# Nanobody edits at a helical site on an AAA+ ATPase domain

A tryptophan on a helix lined with acidic residues was the most distinctive feature of this site. The target was an AAA+ ATPase domain-containing protein from unclassified Candidatus Rokubacteria, and the binder was a nanobody. All structures and binding outcomes here were computer predictions, not measurements.

Target sequence: MTMLSLSDVSRDFITRGKTIQAMAGVSLDVSAGEFLTVVGPSGCGKSTLLNIVCGLLAPNIIRTLVYDPEVILMDEPFGPLDAQTRLLLQDQLLKLWDGARKTIVFITHDLGEAVALADRVVVMTARPGTVKRICPVPLERPRDLFHLHDDERFRQTYDTLWDDLEAEVRRAPA

Starting nanobody: QVQLVETGGGLVQPGGSLRLSCTASGFTVRRYDMTWYRQAPGKQRELVAVIEALPGETNYTDSVRGRFTISRDNTKNMVYLQMNSLKPEDTAVYYCNVYYFGSWGQGTQVTVSS

Modelled complex:
């Protein structure tokens, strides 16, 4: 069952007289019970995407948007925390999530967090943002976040997505 | 086999400098956020510095900001902590780590005393 579906969603802004393309043709489906993370370079439109999904911001162009309000949207929920506190909260989130299996879309700039938490990771391009890759995470649940780096599957998944993300950071304006 | 080995500690006078080194094996430091922590006697281990893999930003705990610099050498697969203007309260065992890694190395002792 699809809980969130975006087809060809675009958004521009006018800032100080210039048009800034935030998103260009984003398409994405999220299934019931899925934990999906979204990563990308600064300014790639990750937060703009969430604001459009939750109705705080209208898209300029859209073919379809389907959003079940039971989908939980999180925008960098652990951003300013130190590493040990973040790890503990990530672990607690997964334990709570495993009991209820709610559908989650989780925005982060931290690739390690994205791979550690998700069923699938979405890598966004540099602005104007669109989907570069959607990668299934080949790690079973429950996950031992405290020893995840010892798992070669975690490192291989992380390394692949890191190369994609690095390419987009290099393309992003300074 | 992931392993992190800290070196470069020692005894130094207040106001002095030291450069700590962290040698990583089993993964490439270029792709990962790398951290330095320290643990003074009788205290909990605390974060000192972070160097992010992308885009390479550095962050420091307030007590060391402006005095310590974290850096990396991707060709040697190493991370450094340059410590300047050392104070007695910087005395601790220093450790490097990478997120989601549950093991700690032996660390390297830094002692600042006259």
């Amino acid at each position: 069952m699809t809980m969130l579906s975006l087809s060809d969603v675009s958004r521009d802004f006018i800032t100080r007289g210039k048009t800034i393309q935030a998103m260009a043709g984003v398409s994405l489906d999220v299934s019931a019970g899925e934990f999906l993370t979204v990563v990308g370079p600064s300014g790639c439109g990750k937060s703009t995407l969430l604001n459009i999904v939750c109705g705080l911001l209208a898209p300029n162009i859209i073919r379809t948007l389907v959003y079940d309000p039971e989908v939980i949207l999180m925008d960098e929920p652990f951003g300013p925390l130190d590493a040990q506190t973040r790890l503990l909260l990530q672990d607690q989130l997964l334990k709570l999530w495993d009991g209820a299996r709610k559908t989650i879309v989780f925005i982060t700039h931290d690739l390690g967090e994205a791979v550690a938490l998700a069923d699938r990771v979405v890598v966004m391009t540099a602005r104007p943002g669109t989907v570069k890759r959607i990668c299934p995470v080949p790690l079973e649940r429950p996950r031992d976040l405290f020893h995840l780096h010892d798992d070669e599957r975690f490192r291989q998944t992380y390394d692949t997505l890191w190369d994609d993300l690095e390419a987009e950071v290099r393309r992003a304006p300074a | 086999q992931v392993q992190l080995v800290e070196t470069g500690g020692g005894l130094v006078q207040p106001g002095g400098s030291l450069r700590l080194s962290c040698t990583a094996s089993g993964f490439t430091v270029r792709r990962y956020d790398m951290t330095w922590y320290r643990q003074a006697p009788g205290k909990q281990r605390e974060l000192v510095a972070v160097i992010e893999a992308l885009p390479g930003e550095t962050n420091y705990t307030d007590s060391v900001r402006g005095r310590f610099t974290i850096s990396r050498d991707n060709t040697k697969n190493m991370v450094y902590l340059q410590m300047n203007s050392l104070k007695p309260e910087d005395t601790a065992v220093y450790y490097c780590n990478v997120y989601y890694f549950g093991s700690w190395g032996q660390g390297t002792q830094v002692t600042v005393s006259s």

Numbering ran sequentially along each chain, without an antibody scheme. Every edit was in the binder, and each mutant was built from and compared with the best design so far, called the current lead.

## The CDR1 and CDR3 contacts

Phenylalanine in place of Arg31 in CDR1, with glycine in place of Tyr99 in CDR3, gave a much poorer predicted binder. Arg31 had lain against target Asp159 and Trp162 and formed a salt bridge with Asp163, while Tyr99 had touched target Ala83. The mutant could not be placed reliably. An uncharged ring may have suited the acidic helix badly, but the edits were not separated.

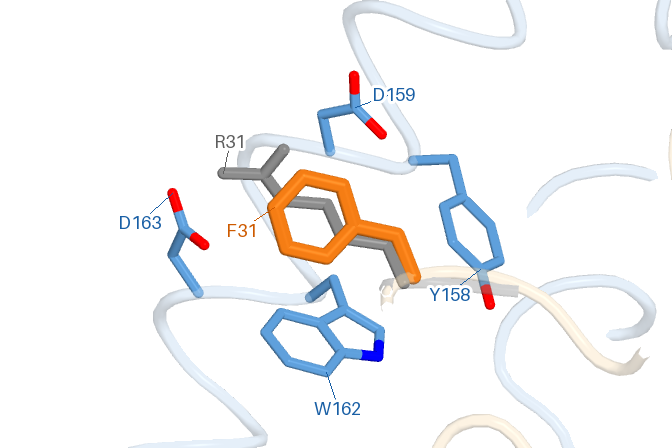
Phenylalanine in place of Arg31, overlaid on the earlier pose near target Asp159, Trp162 and Asp163, with the old side chain gray, the new one orange and target residues blue. Throughout, dashed lines are the polar contacts of just the one model drawn; a bond that most other predictions lack is treated as absent in the text.

With threonine in place of Tyr32 in CDR1 and valine in place of Tyr100 in CDR3, the nanobody was again a far poorer predicted binder, and its position was uncertain. Tyr32 had contacted target His149 and Tyr158 and hydrogen-bonded to Asp159. Tyr100 had filled a pocket lined by target Leu87, Gly112, Ala116, Leu145, Leu148 and Phe154, bonding to Gln90 and the Glu113 backbone. The shorter replacements probably lacked the necessary reach.

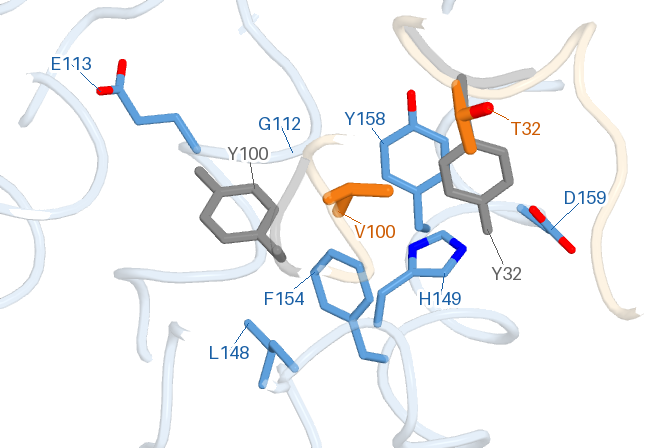
Valine in place of Tyr100 and threonine in place of Tyr32, overlaid on the earlier pose near target Glu113, His149 and Asp159.

## CDR2 and the helix around target Trp162

Methionine in place of Leu54 in CDR2, together with phenylalanine in place of Tyr99, produced a better predicted binder, which became the current lead. Met54 kept leucine's contacts with target Trp162, Leu165 and Glu166 and also reached Val169. Phe99 left target Ala83 for Gly112, Phe154 and Tyr158, and its backbone bonded to His149. Added nonpolar contact at either position could explain the gain.

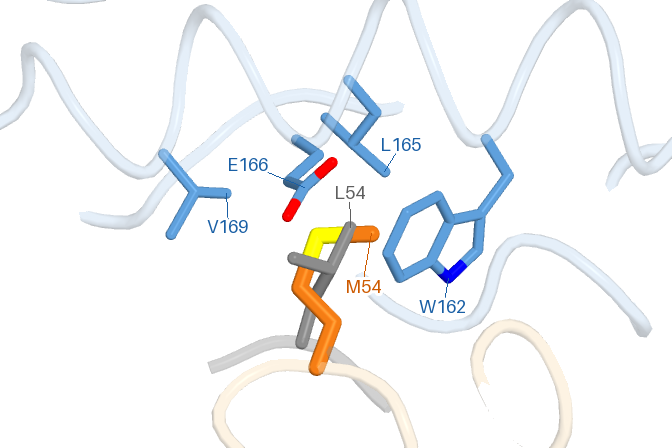
Methionine in place of Leu54, beside target Trp162, Leu165, Glu166 and Val169.

The mutant with glutamate in place of Arg31 and methionine in place of Phe101 in CDR3 was a much poorer predicted binder. No dependable complex emerged. Phe101 had rested on target His149 and Asp150. Charge reversal at position 31 was a plausible cause, since glutamate would be expected to repel target Asp159 and Asp163.

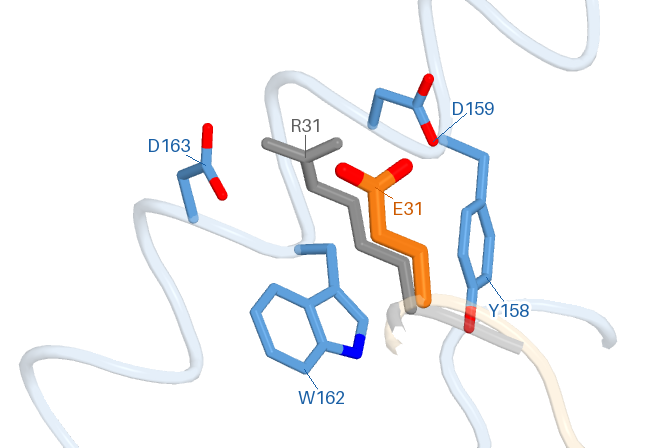
Glutamate in place of Arg31, overlaid on the earlier pose near target Asp159, Trp162 and Asp163.

Two CDR1 edits, tyrosine in place of Gly26 and isoleucine in place of Arg31, also made a far poorer predicted binder with no settled orientation. The Gly26 backbone had bonded to target Arg155, and a bulky residue may have disturbed that part of the loop. Isoleucine offered nothing polar to the target's aspartates.

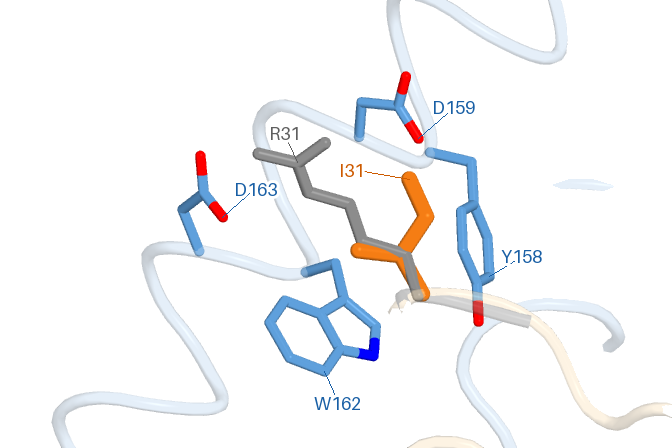
Isoleucine in place of Arg31, overlaid on the earlier pose near target Tyr158, Asp159, Trp162 and Asp163.

## The target loop around His149 and nearby contacts

A much poorer predicted binder resulted from leucine in place of Tyr100 and histidine in place of Gly102, both in CDR3. The lead had made backbone-to-backbone hydrogen bonds from Tyr100 to target Leu148 and His149, and from Gly102 to target Phe146. The mutant's placement was unreliable. Leucine lacked a hydroxyl for target Gln90, and histidine may have crowded the paired backbones.

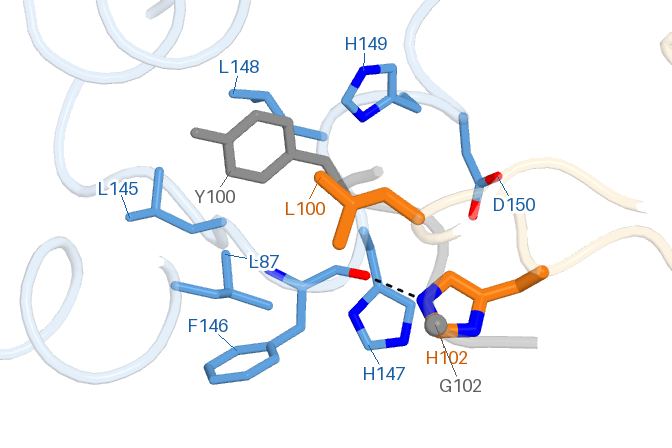
Leucine in place of Tyr100 and histidine in place of Gly102, with target Leu87, Phe146, Leu148 and His149.

Asparagine in place of Asp33 in CDR1 and glycine in place of Phe101 yielded a better predicted binder, and both were carried forward. Asp33 had made no stable contact and, in the starting design, had sat near the like-charged target Asp110. Asn33 hydrogen-bonded to that residue, suggesting that a repulsion had been relieved. Gly101 only grazed the loop on which the ring had rested. Elsewhere, binder Arg31 gained a salt bridge to target Asp159 and framework Leu47 engaged target Ala83 and Gln84, although binder Gly26, Tyr32 and Phe99 each lost contact with a neighbor.

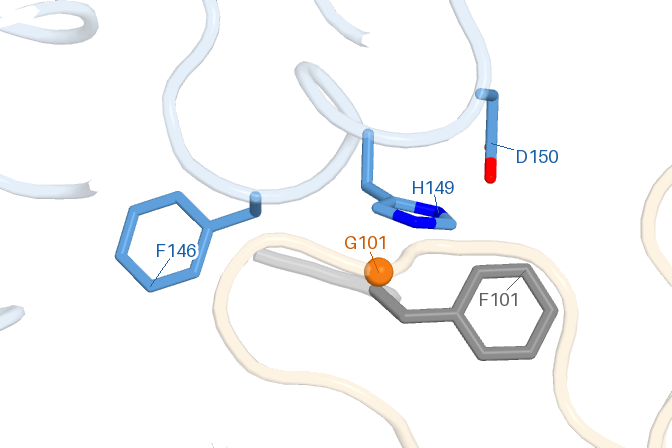
Glycine in place of Phe101, beside target Phe146, His149 and Asp150.

Threonine in place of Ala53 in CDR2, paired with leucine in place of Val98 in CDR3, made the design a poorer predicted binder. Thr53 hydrogen-bonded to target Trp162, which alanine had only brushed, and Leu98 lay against target His149 as valine had. However, binder Phe27 lost His149, and the Gly102 backbone lost its bond to target Asp150. The added bulk may have nudged these neighbors away.

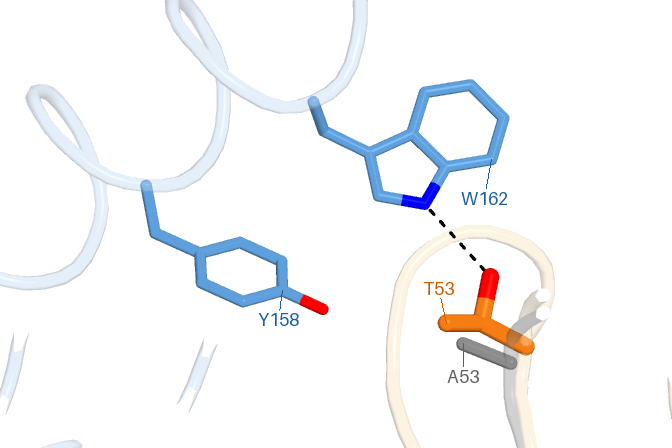
Threonine in place of Ala53, beside target Tyr158 and Trp162.

The CDR3 mutant carrying asparagine in place of Tyr100 and alanine in place of Ser103 was a far poorer predicted binder. It adopted no trustworthy binding geometry. Asparagine was probably too short and polar to fill the tyrosine's pocket, and alanine removed the hydroxyl of Ser103, which had bonded to target Asp150.

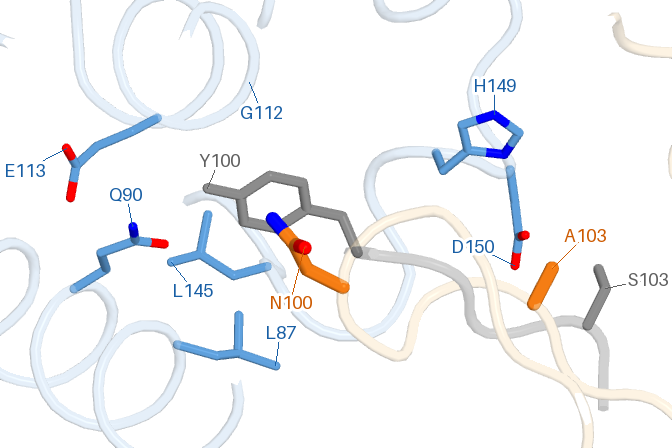
Asparagine in place of Tyr100 and alanine in place of Ser103, overlaid on the earlier pose near target Leu87, Gln90 and Asp150.

Combining asparagine in place of Arg31 with phenylalanine in place of Gly101 gave a much poorer predicted binder, whose position remained unclear. Asparagine could not reproduce the salt bridges to target Asp159 and Asp163. Earlier leads had accommodated Phe101 against target His149, so suspicion fell mainly, though not conclusively, on position 31.

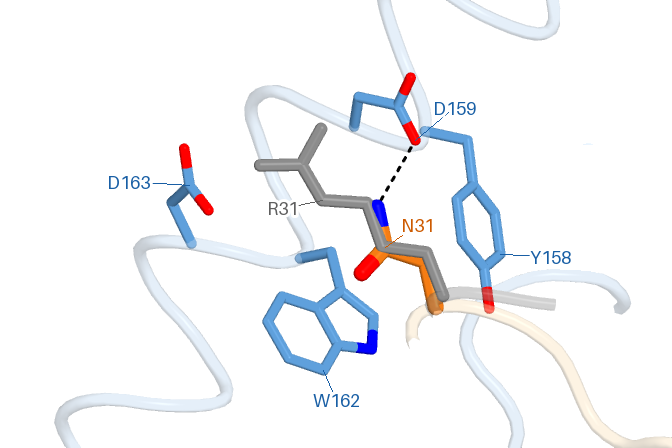
Asparagine in place of Arg31, with target Tyr158, Asp159, Trp162 and Asp163.

## Contacts around target Ala83 and along the acidic helix

Leucine in place of Phe99 and asparagine in place of Ser103 left the nanobody a comparable predicted binder, and the current lead was kept. Phe99 had by then settled against target Ala83 and Leu87, whereas Leu99 made only glancing contact with Ala83 and His149. Asn103 preserved the hydrogen bond to target Asp150. The ring at position 99 thus appeared dispensable.

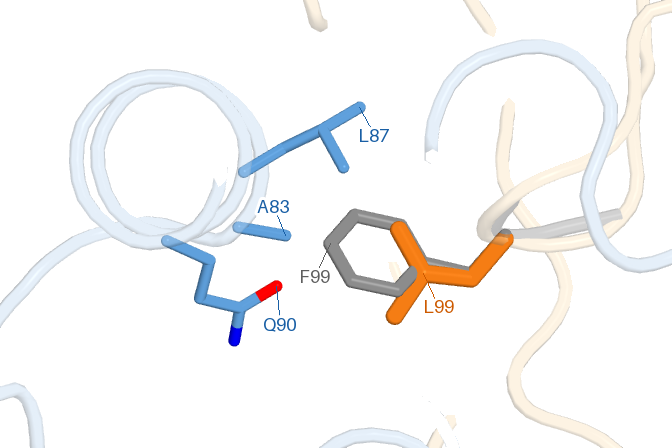
Leucine in place of Phe99, near target Ala83, Leu87 and Gln90.

With tyrosine in place of Phe27 and glutamine in place of Asn33, both in CDR1, the result was a far poorer predicted binder. Tyr27 kept target His149 and added Arg155, but Gln33 lost the bond to target Asp110 and only skimmed Ala83. In the framework, Val2 lost target His149, and Leu47 lost Ala83 and Gln84. These losses suggested a shifted fit that could not be assigned to either edit.

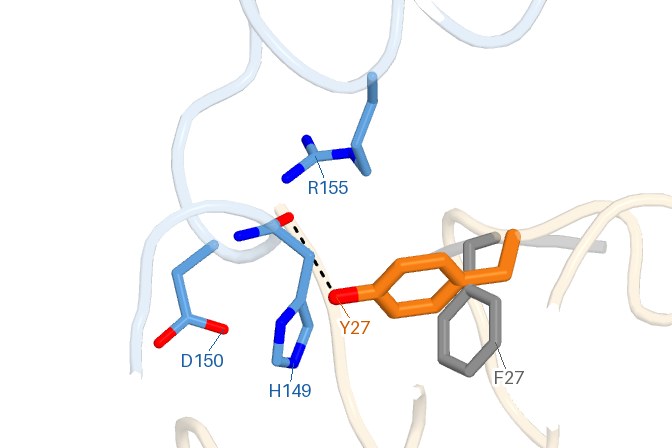
Tyrosine in place of Phe27, beside target His149, Asp150 and Arg155.

Glutamine in place of Arg31 and methionine in place of Asn33 made neither a better nor a poorer predicted binder, and were not retained. Gln31 gave up the salt bridges but still lay on target Trp162 and kept the backbone bond to Tyr158. Met33 lost the bond to target Asp110, and binder Leu47 again disengaged. Neither the charge at position 31 nor the bond from position 33 was therefore indispensable. Glutamine's slender, polar side chain may have partly mimicked arginine.

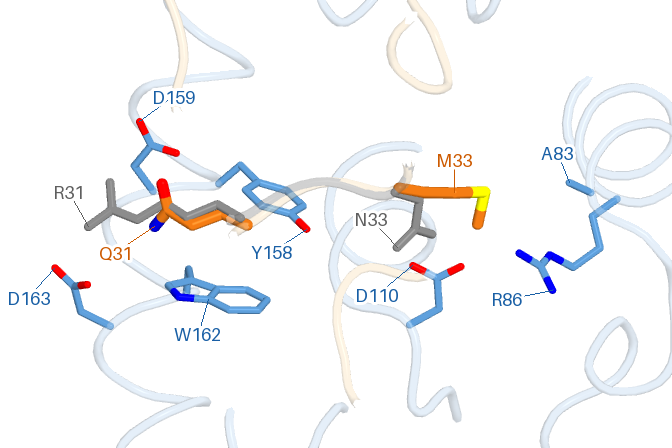
Glutamine in place of Arg31 and methionine in place of Asn33, with target Asp110, Tyr158, Trp162 and Asp163.

The mutant with phenylalanine in place of Met54 and histidine in place of Phe99 was about as good a predicted binder as the current lead, which stayed. Of methionine's partners on the target helix, Phe54 kept only Val169. His99 sat loosely by target Ala83, Leu87 and His149. The reduced packing carried no evident cost, suggesting some tolerance at both positions.

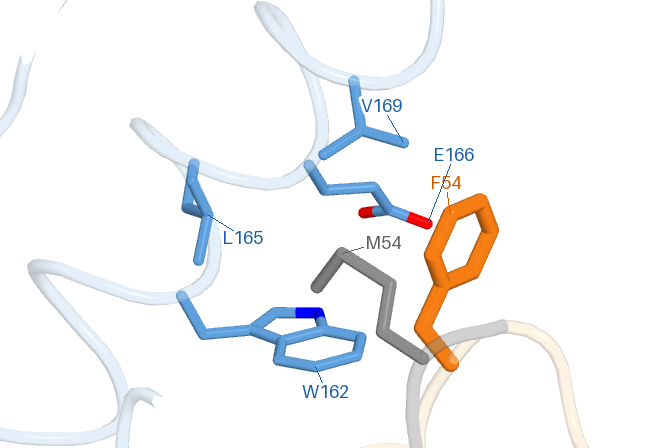
Phenylalanine in place of Met54, near target Trp162, Leu165, Glu166 and Val169.

Tyrosine in place of Arg31, with serine in place of Gly102, produced a much poorer predicted binder. Tyr31 kept the packing and backbone bonds of arginine, but offered a hydrogen bond to target Asp163 instead of salt bridges. Ser102 touched target His147 and bonded to Asp150, yet lost the backbone pairing with Phe146. Binder Leu47 also lost its bond to target Gln84. Given the tolerance of Gln31, lost charge alone seemed insufficient, and ring bulk or the broken pairing may have mattered more.

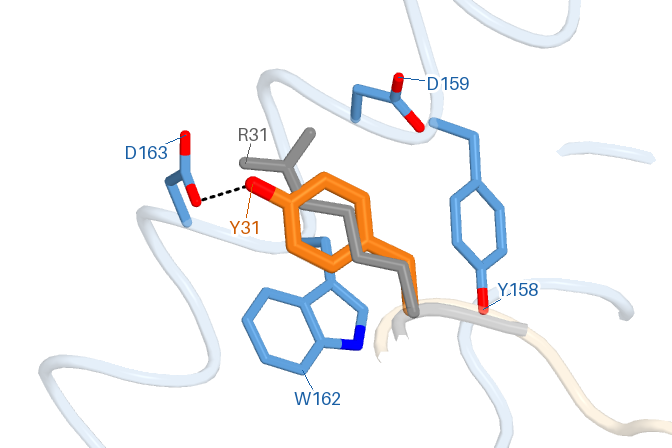
Tyrosine in place of Arg31, beside target Tyr158, Asp159, Trp162 and Asp163.

## CDR2, CDR3 and the pocket by target Gln90

A better predicted binder came from threonine in place of Pro55 in CDR2 and valine in place of Phe99, and it became the current lead. Neither residue at position 55 held a lasting target contact. Val99 gave up packing on target Ala83 and Leu87 and only brushed His149. Framework Tyr37 gained contact with target Gln84, while binder Arg31 lost its salt bridge to Asp159. The contacts did not clearly explain the improvement.

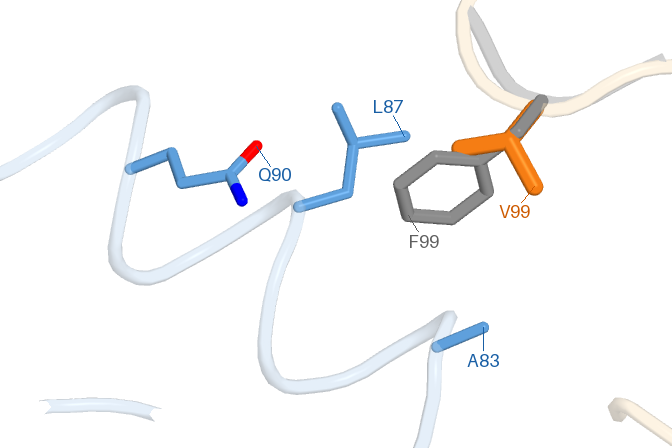
Valine in place of Phe99, near target Ala83, Leu87 and Gln90.

Tyrosine in place of Arg31, now with isoleucine in place of Tyr100, gave a far poorer predicted binder that could not be positioned with confidence. The edits removed the salt bridge to target Asp163 and the hydroxyl facing Gln90 and the Glu113 backbone. Tyr31 had already appeared in a much poorer mutant, so isoleucine could not take all the blame.

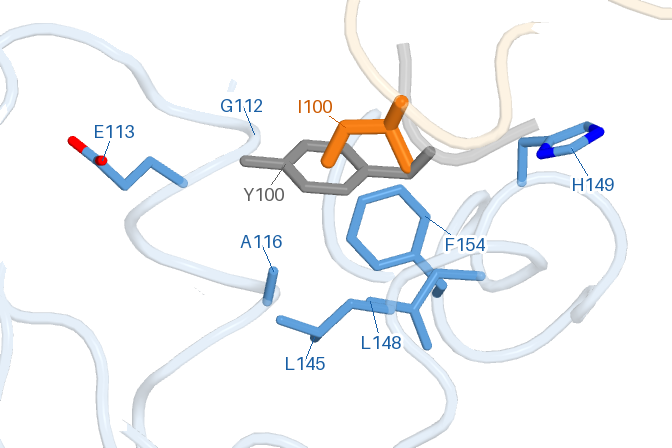
Isoleucine in place of Tyr100, with target Gly112, Glu113, Ala116 and Leu145.

With tryptophan in place of Tyr100 and leucine in place of Gly102, the mutant was a much poorer predicted binder and lacked a credible placement. Tryptophan was aromatic, but wider than tyrosine and without its hydroxyl, so it may not have fitted the pocket. Leucine added bulk where the glycine backbone had bonded to target Phe146 and Asp150.

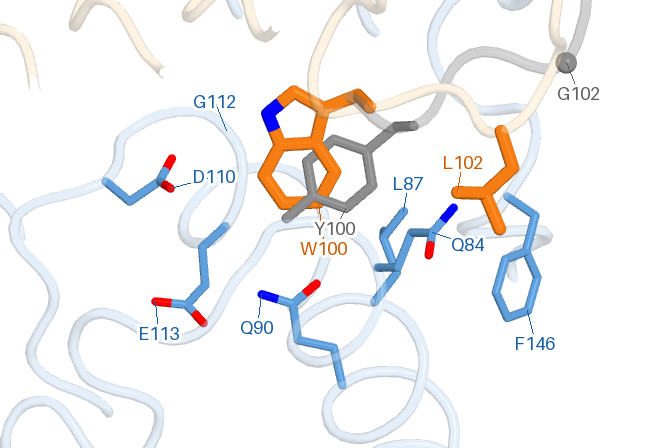
Tryptophan in place of Tyr100 and leucine in place of Gly102, with target Leu87, Gln90, Glu113 and Phe146.

## What the predictions favored at this site

The best design carried Asn33, Met54, Thr55, Val99 and Gly101. It was a far better predicted binder than the starting nanobody, and its interface was modelled with confidence.

Final nanobody: QVQLVETGGGLVQPGGSLRLSCTASGFTVRRYNMTWYRQAPGKQRELVAVIEAMTGETNYTDSVRGRFTISRDNTKNMVYLQMNSLKPEDTAVYYCNVVYGGSWGQGTQVTVSS

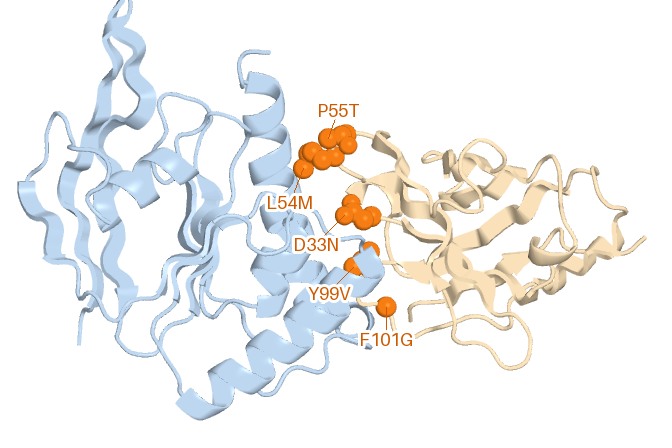
The whole final complex, with the target pale blue, the binder pale orange and side chains that differ from the start as orange spheres.

Because edits came in pairs, individual preferences remained inferences. The predictions favored keeping binder Tyr100, with its ring in the pocket and its hydroxyl by target Gln90, and Gly102, with its backbone paired to target Phe146. Every mutant that replaced either was a much poorer predicted binder. Along the acidic helix, they favored Arg31, for which only glutamine proved a tolerable substitute. Binder Arg30, salt-bridged to target Glu166, and Tyr32, bonded to Asp159, also carried this part of the interface.

Around these anchors, the predictions favored a hydrophobic residue such as methionine at binder position 54 and a hydrogen-bonding one at 103. Positions 99 and 101 needed no ring. A neutral residue at 33 appeared to suit target Asp110, although the Asn33 bond was not among the final contacts. The changes to avoid were acidic or bulky uncharged residues at 31, any side chain at 102, and any replacement of Tyr100.